# Minibinder design review: nuclear transport factor 2 family protein

The target is a nuclear transport factor 2 family protein from Micrococcales.

Target sequence: MASTRNHDSLPARGESPANSTPFKELTPMSTFDPVKLEAQLREAEGQRLSAMLAGDLETLETLLDPELQYTHSNGRVDNRDSLLELLGSGAVEYLALNHDFDSITQEGEVAVVEGTMTMRLVSGGVEKQLETANRTVWACTDGQWKLRLFVGSKTA

Starting binder: PTPYEIFLMKKLPVHGNNTKYFARKIDELKAKGEATEENPAYRDFKAYYDMNYGLFMIVKRLLQ

In silico complex, binder last:
Amino acid sequence: MASTRNHDSLPARGESPANSTPFKELTPMSTFDPVKLEAQLREAEGQRLSAMLAGDLETLETLLDPELQYTHSNGRVDNRDSLLELLGSGAVEYLALNHDFDSITQEGEVAVVEGTMTMRLVSGGVEKQLETANRTVWACTDGQWKLRLFVGSKTA
Amino acid sequence: PTPYEIFLMKKLPVHGNNTKYFARKIDELKAKGEATEENPAYRDFKAYYDMNYGLFMIVKRLLQ
Repeated sequence: MASTRNHDSLPARGESPANSTPFKELTPMSTFDPVKLEAQLREAEGQRLSAMLAGDLETLETLLDPELQYTHSNGRVDNRDSLLELLGSGAVEYLALNHDFDSITQEGEVAVVEGTMTMRLVSGGVEKQLETANRTVWACTDGQWKLRLFVGSKTA
Repeated sequence: PTPYEIFLMKKLPVHGNNTKYFARKIDELKAKGEATEENPAYRDFKAYYDMNYGLFMIVKRLLQ
């Protein structure tokens, strides 16, 4: 006598997929579709760059992991709080930011992006234009991608 | 609107949001009993708050 047949469908039947995630909540790392992962990371990076250009510290803070290490191409290292203060004090003002993704690799609970950034900024009252090779590491926390590591290196 | 007015309209929310951010940082220090003039972090947050609030009010007036 078979007492149960449809074990793998019962939990899913109790939850409506169309209504359980009204916001674009990220899927668990073990099942990521590479196309969906890329789209999610590009959206998170776009929001981060927009917040940096706007000087929107509240939005930027939501996109940064509490354990962030941010290494600038000049060797300065910031954590989440010191990066936010750098922007909020006006010590650095970004005028233009572009980030080209060259590769995306999933490593367990994180995604690693290698790419190139171009940027125009004002620091010390001097306008600068930079091109850098970049590595960013993103962690998914509570369905949201947050930047955990940024390393920039000058290329020219 | 003129290009100058468009520039100001983009700056207004920046200064407003930064004012709110530093107000929250000051409130966090107050909750810990650390919002004193002897605390460098408090002095810095207050200065950044005042700068952003002042710029917000200036930009708002220029846009009237």

All structures and binding effects described here come from computation, and none has been measured.

## Helix 1 and the target surface around Leu57

The first mutant, Arg24Tyr on binder helix 1, scores below the starting design. Arg24 forms a salt bridge with target Glu61, which a neutral tyrosine cannot keep. The mutant has no reliably modelled binding position, so either the lost charge or the added ring could be responsible. The starting design remains the incumbent, the design on which the next mutant is built.

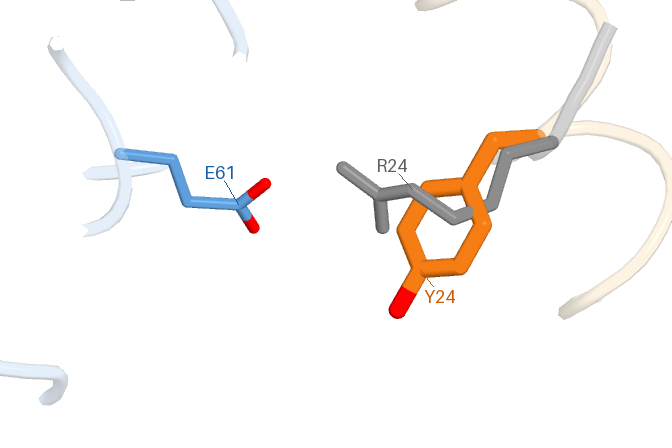
Arg24Tyr beside target Glu61, with the old side chain in gray, the new one in orange and target residues in blue. Only one of the repeated predictions is pictured each time, with dashes for its possible hydrogen bonds; the description keeps to bonds found in a majority of the models.

Arg24Phe also underperforms in silico and is dropped. The charged partner of target Glu61 is again removed, and the binder's placement is uncertain. Since phenylalanine lacks tyrosine's hydroxyl, that group is unlikely to be the shared problem.

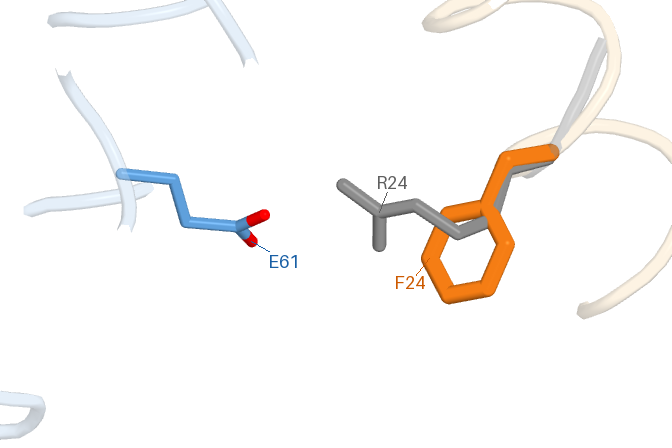
Arg24Phe laid onto the incumbent's pose, with target Glu61.

Val14Asn+Asn17Tyr is predicted to destabilize the complex. In the incumbent, Val14 rests against target Ala54, and Asn17 grazes target Asp56. The mutant makes a nonpolar contact residue polar and adds a large ring one helical turn away. Either could interfere, but no dependable pose shows how, and neither is kept.

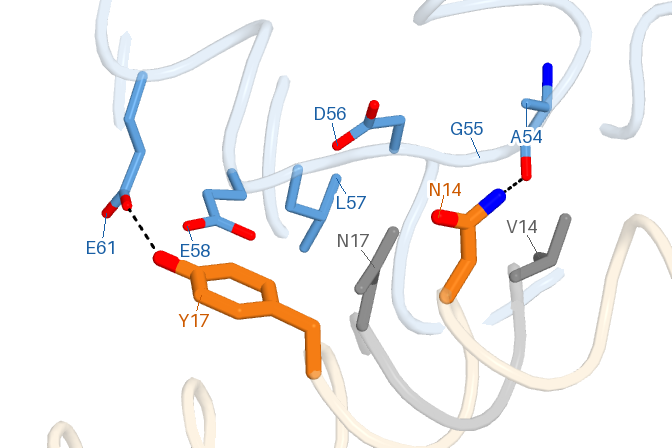
Val14Asn+Asn17Tyr with target Ala54 through Glu58 and Glu61.

With Lys25Gln+Asn52Leu, predicted affinity decreases. Lys25 on helix 1 only brushes target Asp81, as Asn52 on helix 2 does target Gly88. The pair removes a positive charge at one site and a hydrogen-bonding amide at the other, but such faint contacts and an unresolved mutant pose leave the cause open. The incumbent stands.

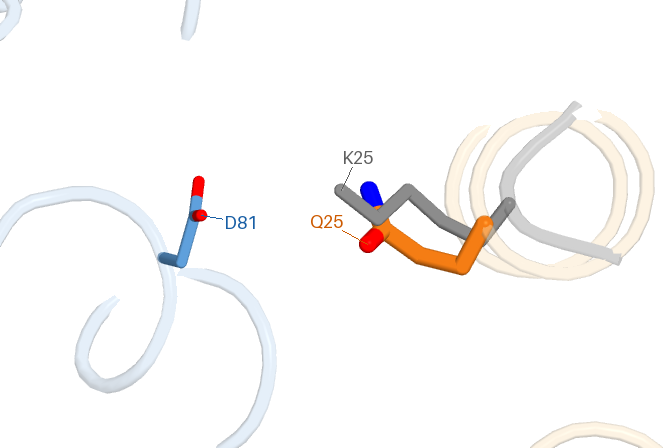
Lys25Gln laid onto the incumbent's pose, with target Asp81.

Asn18Lys scores far above the starting design and becomes the incumbent. Asn18, on helix 1, lies against target Leu57, whereas lysine contacts target Gly55 and Gly88 and hydrogen-bonds to the backbone of Leu87. Its length probably lets the amine reach a carbonyl near the end of a target helix, with the glycines leaving room for its approach.

The binder also shifts. Its Asn17 gains a hydrogen bond to the backbone of target Ala54 and packs against Asp56, while its Arg24 meets target Glu58. The benefit therefore seems to spread along helix 1.

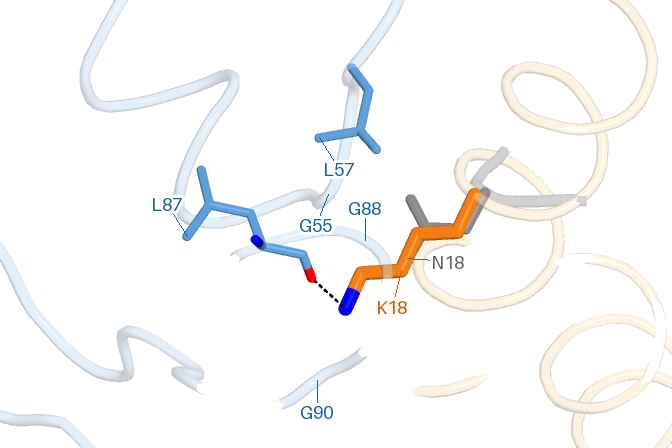
Asn18Lys with target Gly55, Leu57, Leu87, Gly88 and Gly90, the old binder laid onto the new pose.

The predicted effect of Asn17Asp+Tyr49Arg is strongly negative, and the pair is rejected. Asp17 keeps neither the hydrogen bond to target Ala54 nor the contact with Asp56. Aspartate cannot donate to a backbone carbonyl and may be repelled by that acidic neighbor. In the shifted pose, binder Phe7 reaches target Leu95, but binder Val14, Tyr21 and Arg24 lose their interactions with target Ala54, Leu84 and Glu61, respectively. Position 49 on helix 2 makes no lasting target contact in either form, though an indirect effect remains possible.

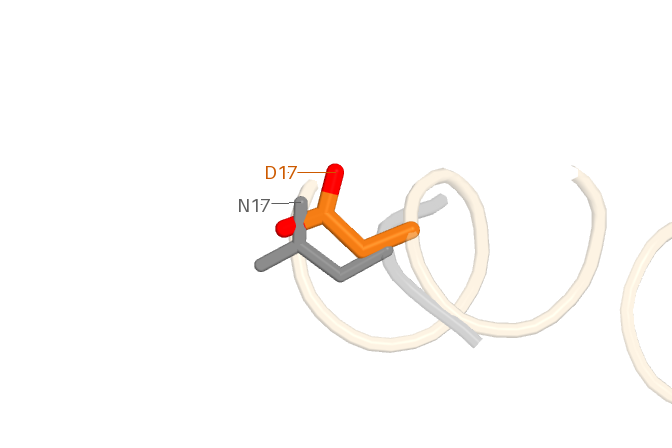
Asn17Asp, with the old binder laid onto the new pose and no target residue near enough to draw.

Lys18Arg+Phe45Leu leaves predicted affinity about unchanged, so the incumbent stays. Arg18 preserves the hydrogen bond to target Leu87 and the contact with Gly88, gives up Gly55 and adds a salt bridge to Glu93. On helix 2, Leu45 only skims target Glu85, where phenylalanine had packed, and a shift brings binder Phe22 against that glutamate. Position 18 appears to accept either long cation, although the substitutions could be offsetting each other.

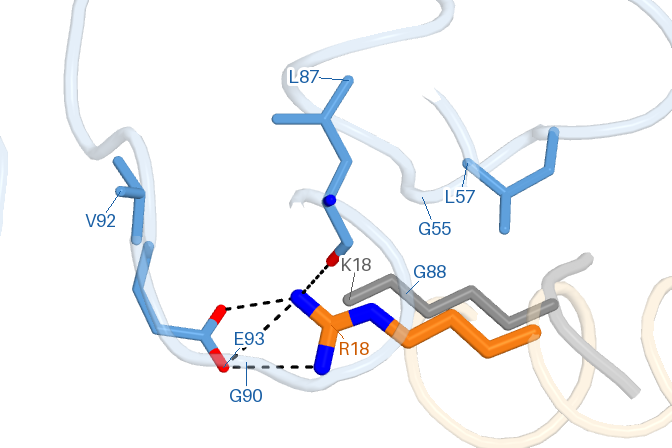
Lys18Arg among target residues including Gly55, Leu87, Gly88 and Glu93.

## Both helices, facing target Ala54, Glu61 and Glu85

Val14Ile+Tyr48Leu outperforms the incumbent in silico, and both substitutions are carried forward. Ile14 offers target Ala54 a slightly larger nonpolar group. On helix 2, Leu48 retains tyrosine's contact with target Ser89 and also meets Glu85. Elsewhere, binder Lys18 settles against target Leu57, and binder Tyr21 gains packing and a hydrogen bond with target Glu61. The helices may be seating more snugly, but the credit cannot be divided between the substitutions.

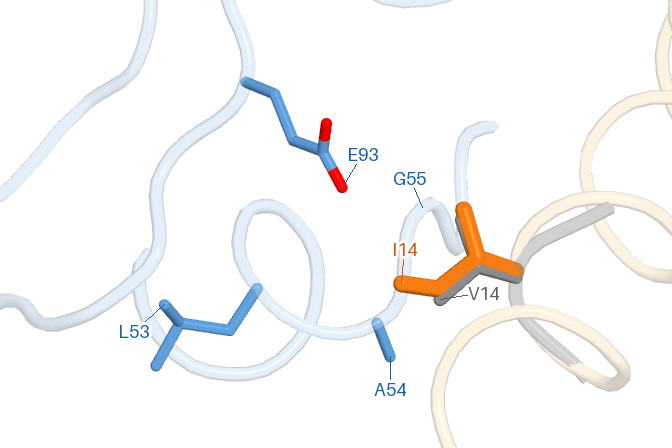
Val14Ile with target Leu53, Ala54, Gly55 and Glu93.

Tyr21Ile is predicted to destabilize the complex greatly. From helix 1, Tyr21 lies across target Leu57, Glu58 and Glu61 and hydrogen-bonds to Glu61. With isoleucine, no trustworthy binding arrangement emerges. A short, branched side chain presumably cannot replace the broad ring and its hydroxyl, so tyrosine stays.

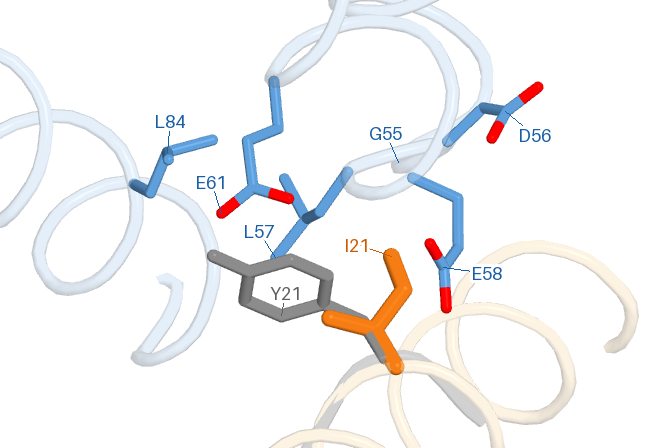
Tyr21Ile laid onto the incumbent's pose, with target residues including Leu57, Glu58, Glu61 and Leu84.

Tyr21Arg+Arg24Tyr, which swaps two helix 1 residues, scores far below the incumbent and is discarded. It takes the ring away from target Leu57 and removes Arg24's salt bridges to target Glu58 and Glu61. The mutant cannot be placed with confidence. Composition is unchanged, which suggests that the location of ring and charge matters, though neither substitution can be blamed alone.

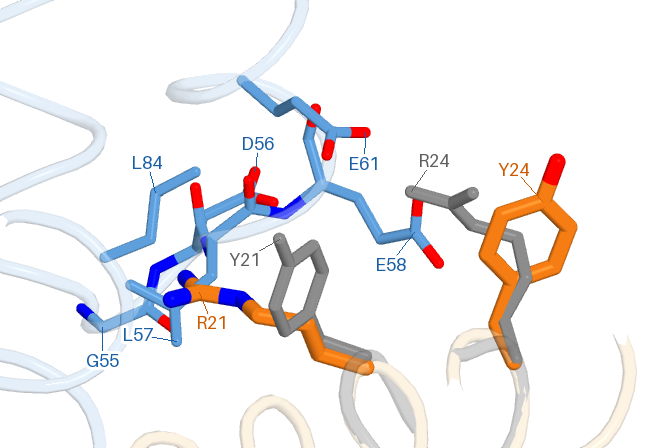
Tyr21Arg+Arg24Tyr laid onto the incumbent's pose, with target residues including Leu57, Glu58 and Glu61.

For Ile14Val+Asn52Asp, predicted affinity decreases sharply, and the incumbent holds. Val14 still touches target Ala54. Binder Asn52, however, now hydrogen-bonds to the backbone of target Gly88 in the incumbent, and aspartate hardly reaches that residue. Binder Lys18, Tyr21 and Leu48 also lose packing against target Leu57, Glu61 and Glu85, respectively. Loss of the amide donor is a plausible cause, but the smaller valine may contribute.

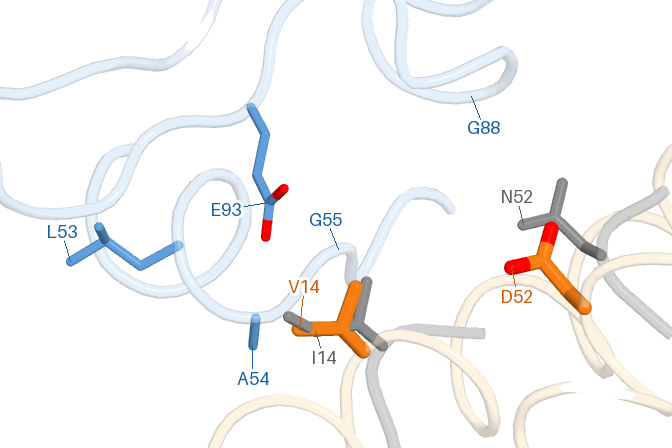
Ile14Val+Asn52Asp with target Leu53, Ala54, Gly55, Gly88 and Glu93.

Pro13Thr+Asp44Arg is predicted to stabilize the complex and becomes the incumbent. Asp44 on helix 2 puts a negative charge near target Glu85, and arginine turns that like-charge encounter into a salt bridge. Binder position 13 makes only glancing contact with target Ala54 before and after. Charge reversal is the more visible explanation, although replacing proline could also help helix 1, and neither substitution is tested alone.

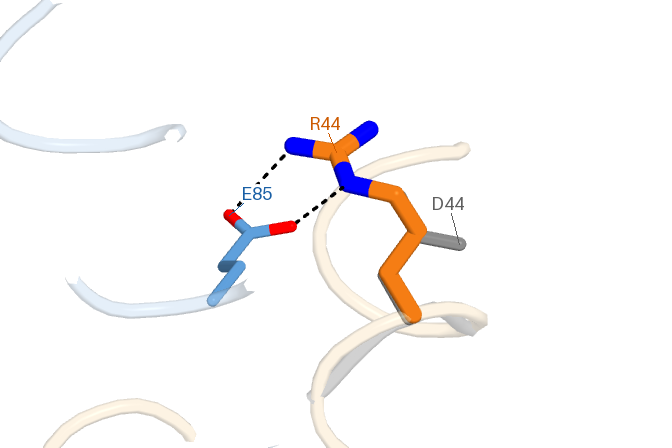
Asp44Arg beside target Glu85.

Arg24Asn scores about level with the incumbent and is not adopted. The short amide loses the salt bridges to target Glu58 and Glu61, keeping only a faint touch on Glu58, and binder Tyr21 leaves target Leu84. Meanwhile, binder Lys20 pairs with target Glu58, which may compensate. The contrast with the aromatic substitutions at position 24 could reflect side-chain shape or the more developed interface around it.

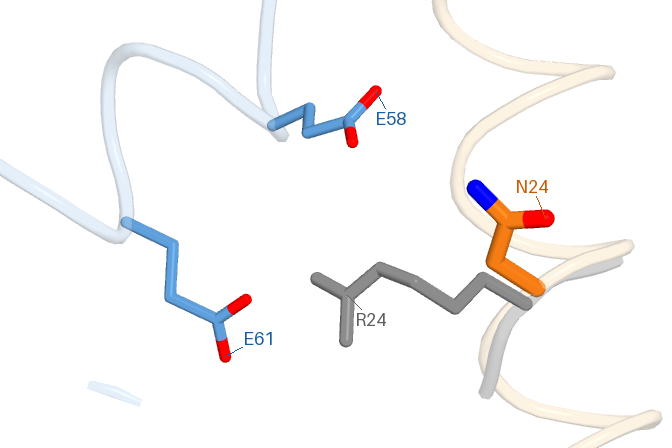
Arg24Asn with target Glu58 and Glu61.

## The target patch from Glu85 to Ser89

Phe22Leu+Leu48Arg underperforms by a wide margin in silico. Phe22 on helix 1 spans target Leu57, Glu85 and Gly88, while leucine holds none of them steadily. Arg48 keeps the contact with target Ser89 and forms a salt bridge with Glu85. However, binder Lys18 leaves target Leu57, and binder Tyr21 loses its contact with target Glu58 and its hydrogen bond to Glu61. The added charge pair apparently cannot offset the lost fit, and both substitutions are dropped.

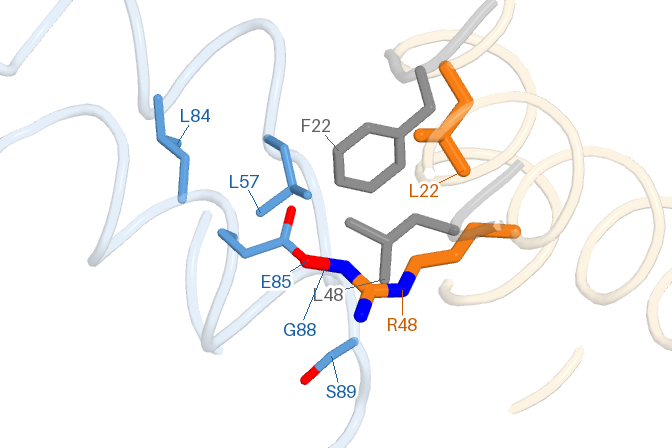
Phe22Leu+Leu48Arg with target Leu57, Leu84, Glu85, Gly88 and Ser89.

Phe22Thr+Met51Thr has a negative predicted effect and is set aside. Thr22 loses the ring's contacts, Thr51 on helix 2 loses methionine's contact with target Ser89, and binder Phe45 comes away from target Glu85. Threonine is probably too short to fill these spaces. Both mutants at position 22 are consistent with a need for a large ring, though each carries a second substitution.

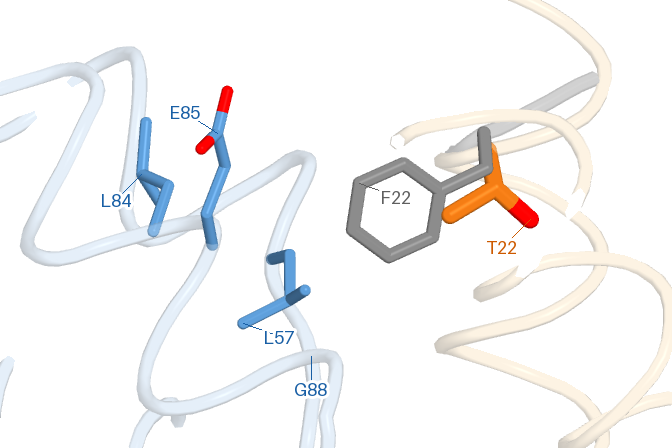
Phe22Thr with target Leu57, Leu84, Glu85 and Gly88.

## The flanks of helix 1, near target Glu58 and Glu93

The predicted effect of Ile14Val+Arg24Ala is roughly neutral, leaving the incumbent in place. Val14 maintains contact with target Ala54, while Ala24 loses hold of target Glu58 and Glu61. Binder Lys18 picks up target Gly55, and binder Tyr21 loses target Leu84. Arg24's salt bridges again look dispensable in this background. Tolerance of valine here also points to Asn52Asp as the likelier cause of the loss with Ile14Val+Asn52Asp.

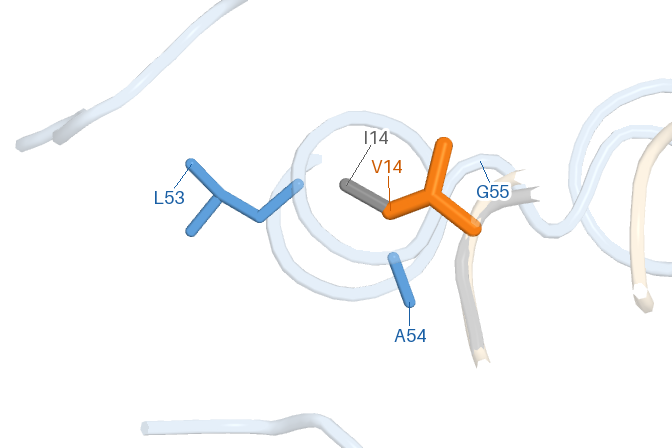
Ile14Val with target Leu53, Ala54 and Gly55, the old binder laid onto the new pose.

Lys11Glu scores far below the incumbent. Lys11 forms a salt bridge with Glu93 on a target strand, whereas glutamate finds no stable partner. No other contact changes stand out, so the loss likely comes from replacing an attraction with a charge that this acidic surface repels. Lysine is retained.

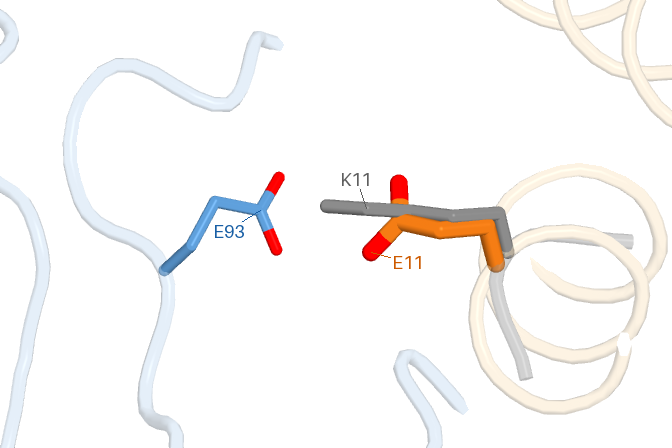
Lys11Glu with target Glu93.

Lys10Met+Arg24Leu performs about as well as the incumbent in silico and does not replace it. Lys10 only brushes target Leu53 and Leu95, and methionine establishes no contact there despite being nonpolar. Leu24 stays against target Glu58 but cannot form salt bridges. Binder Lys20 again pairs with target Glu58, perhaps cushioning the loss, and binder Lys18 gains contact with target Gly55.

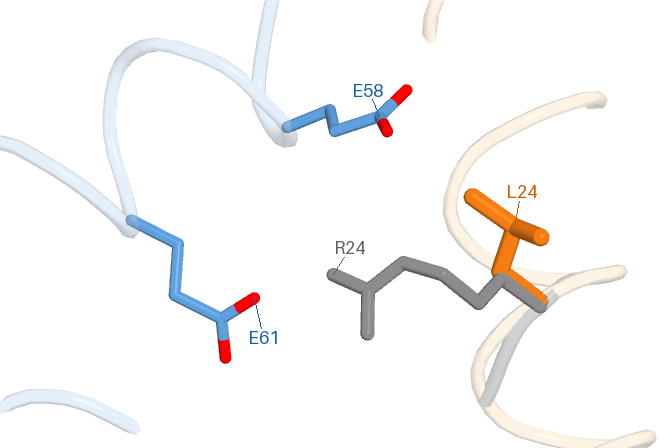
Arg24Leu with target Glu58 and Glu61.

## The whole interface

The best design carries Pro13Thr+Val14Ile+Asn18Lys+Asp44Arg+Tyr48Leu. It scores far above the starting design, and its interface is predicted with confidence.

Final binder: PTPYEIFLMKKLTIHGNKTKYFARKIDELKAKGEATEENPAYRRFKALYDMNYGLFMIVKRLLQ

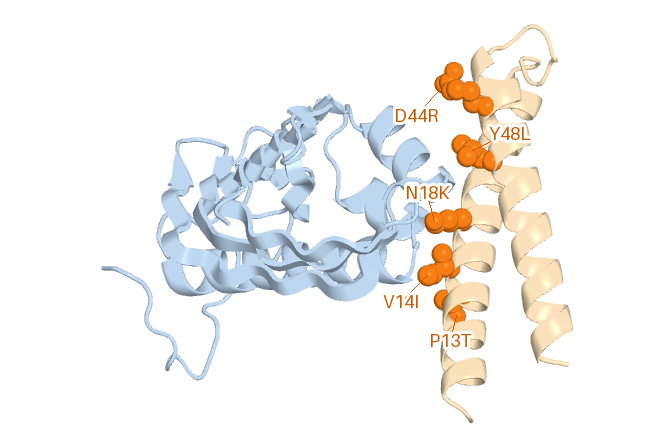
The final complex, with the target in pale blue, the binder in pale orange and side chains that differ from the start as orange spheres.

The predictions favor a binder that combines hydrogen bonds to the target's backbone, aromatic packing around target Leu57 and well-placed positive charges. Single substitutions give the clearest evidence on helix 1. Position 18 favors lysine reaching the backbone of target Leu87, with arginine a possible alternative. Position 21 favors tyrosine, covering target Leu57 and bonding to Glu61, and position 11 favors a cation facing target Glu93.

Paired substitutions give less direct support for the rest. They favor binder Asn17 and Asn52 as amide partners for the backbones of target Ala54 and Gly88, phenylalanine at position 22, and isoleucine or valine at position 14. On helix 2, they favor Arg44 opposite target Glu85, with nonpolar Leu48 and Met51 against target Ser89.

Binder position 24 is permissive in the developed interface, accepting asparagine and, in paired mutants, alanine or leucine, although aromatic rings there underperform in the starting background. The predictions argue against acidic residues at binder positions 11, 17, 44 and 52, and against exchanging the rings at positions 21 and 22 for smaller side chains.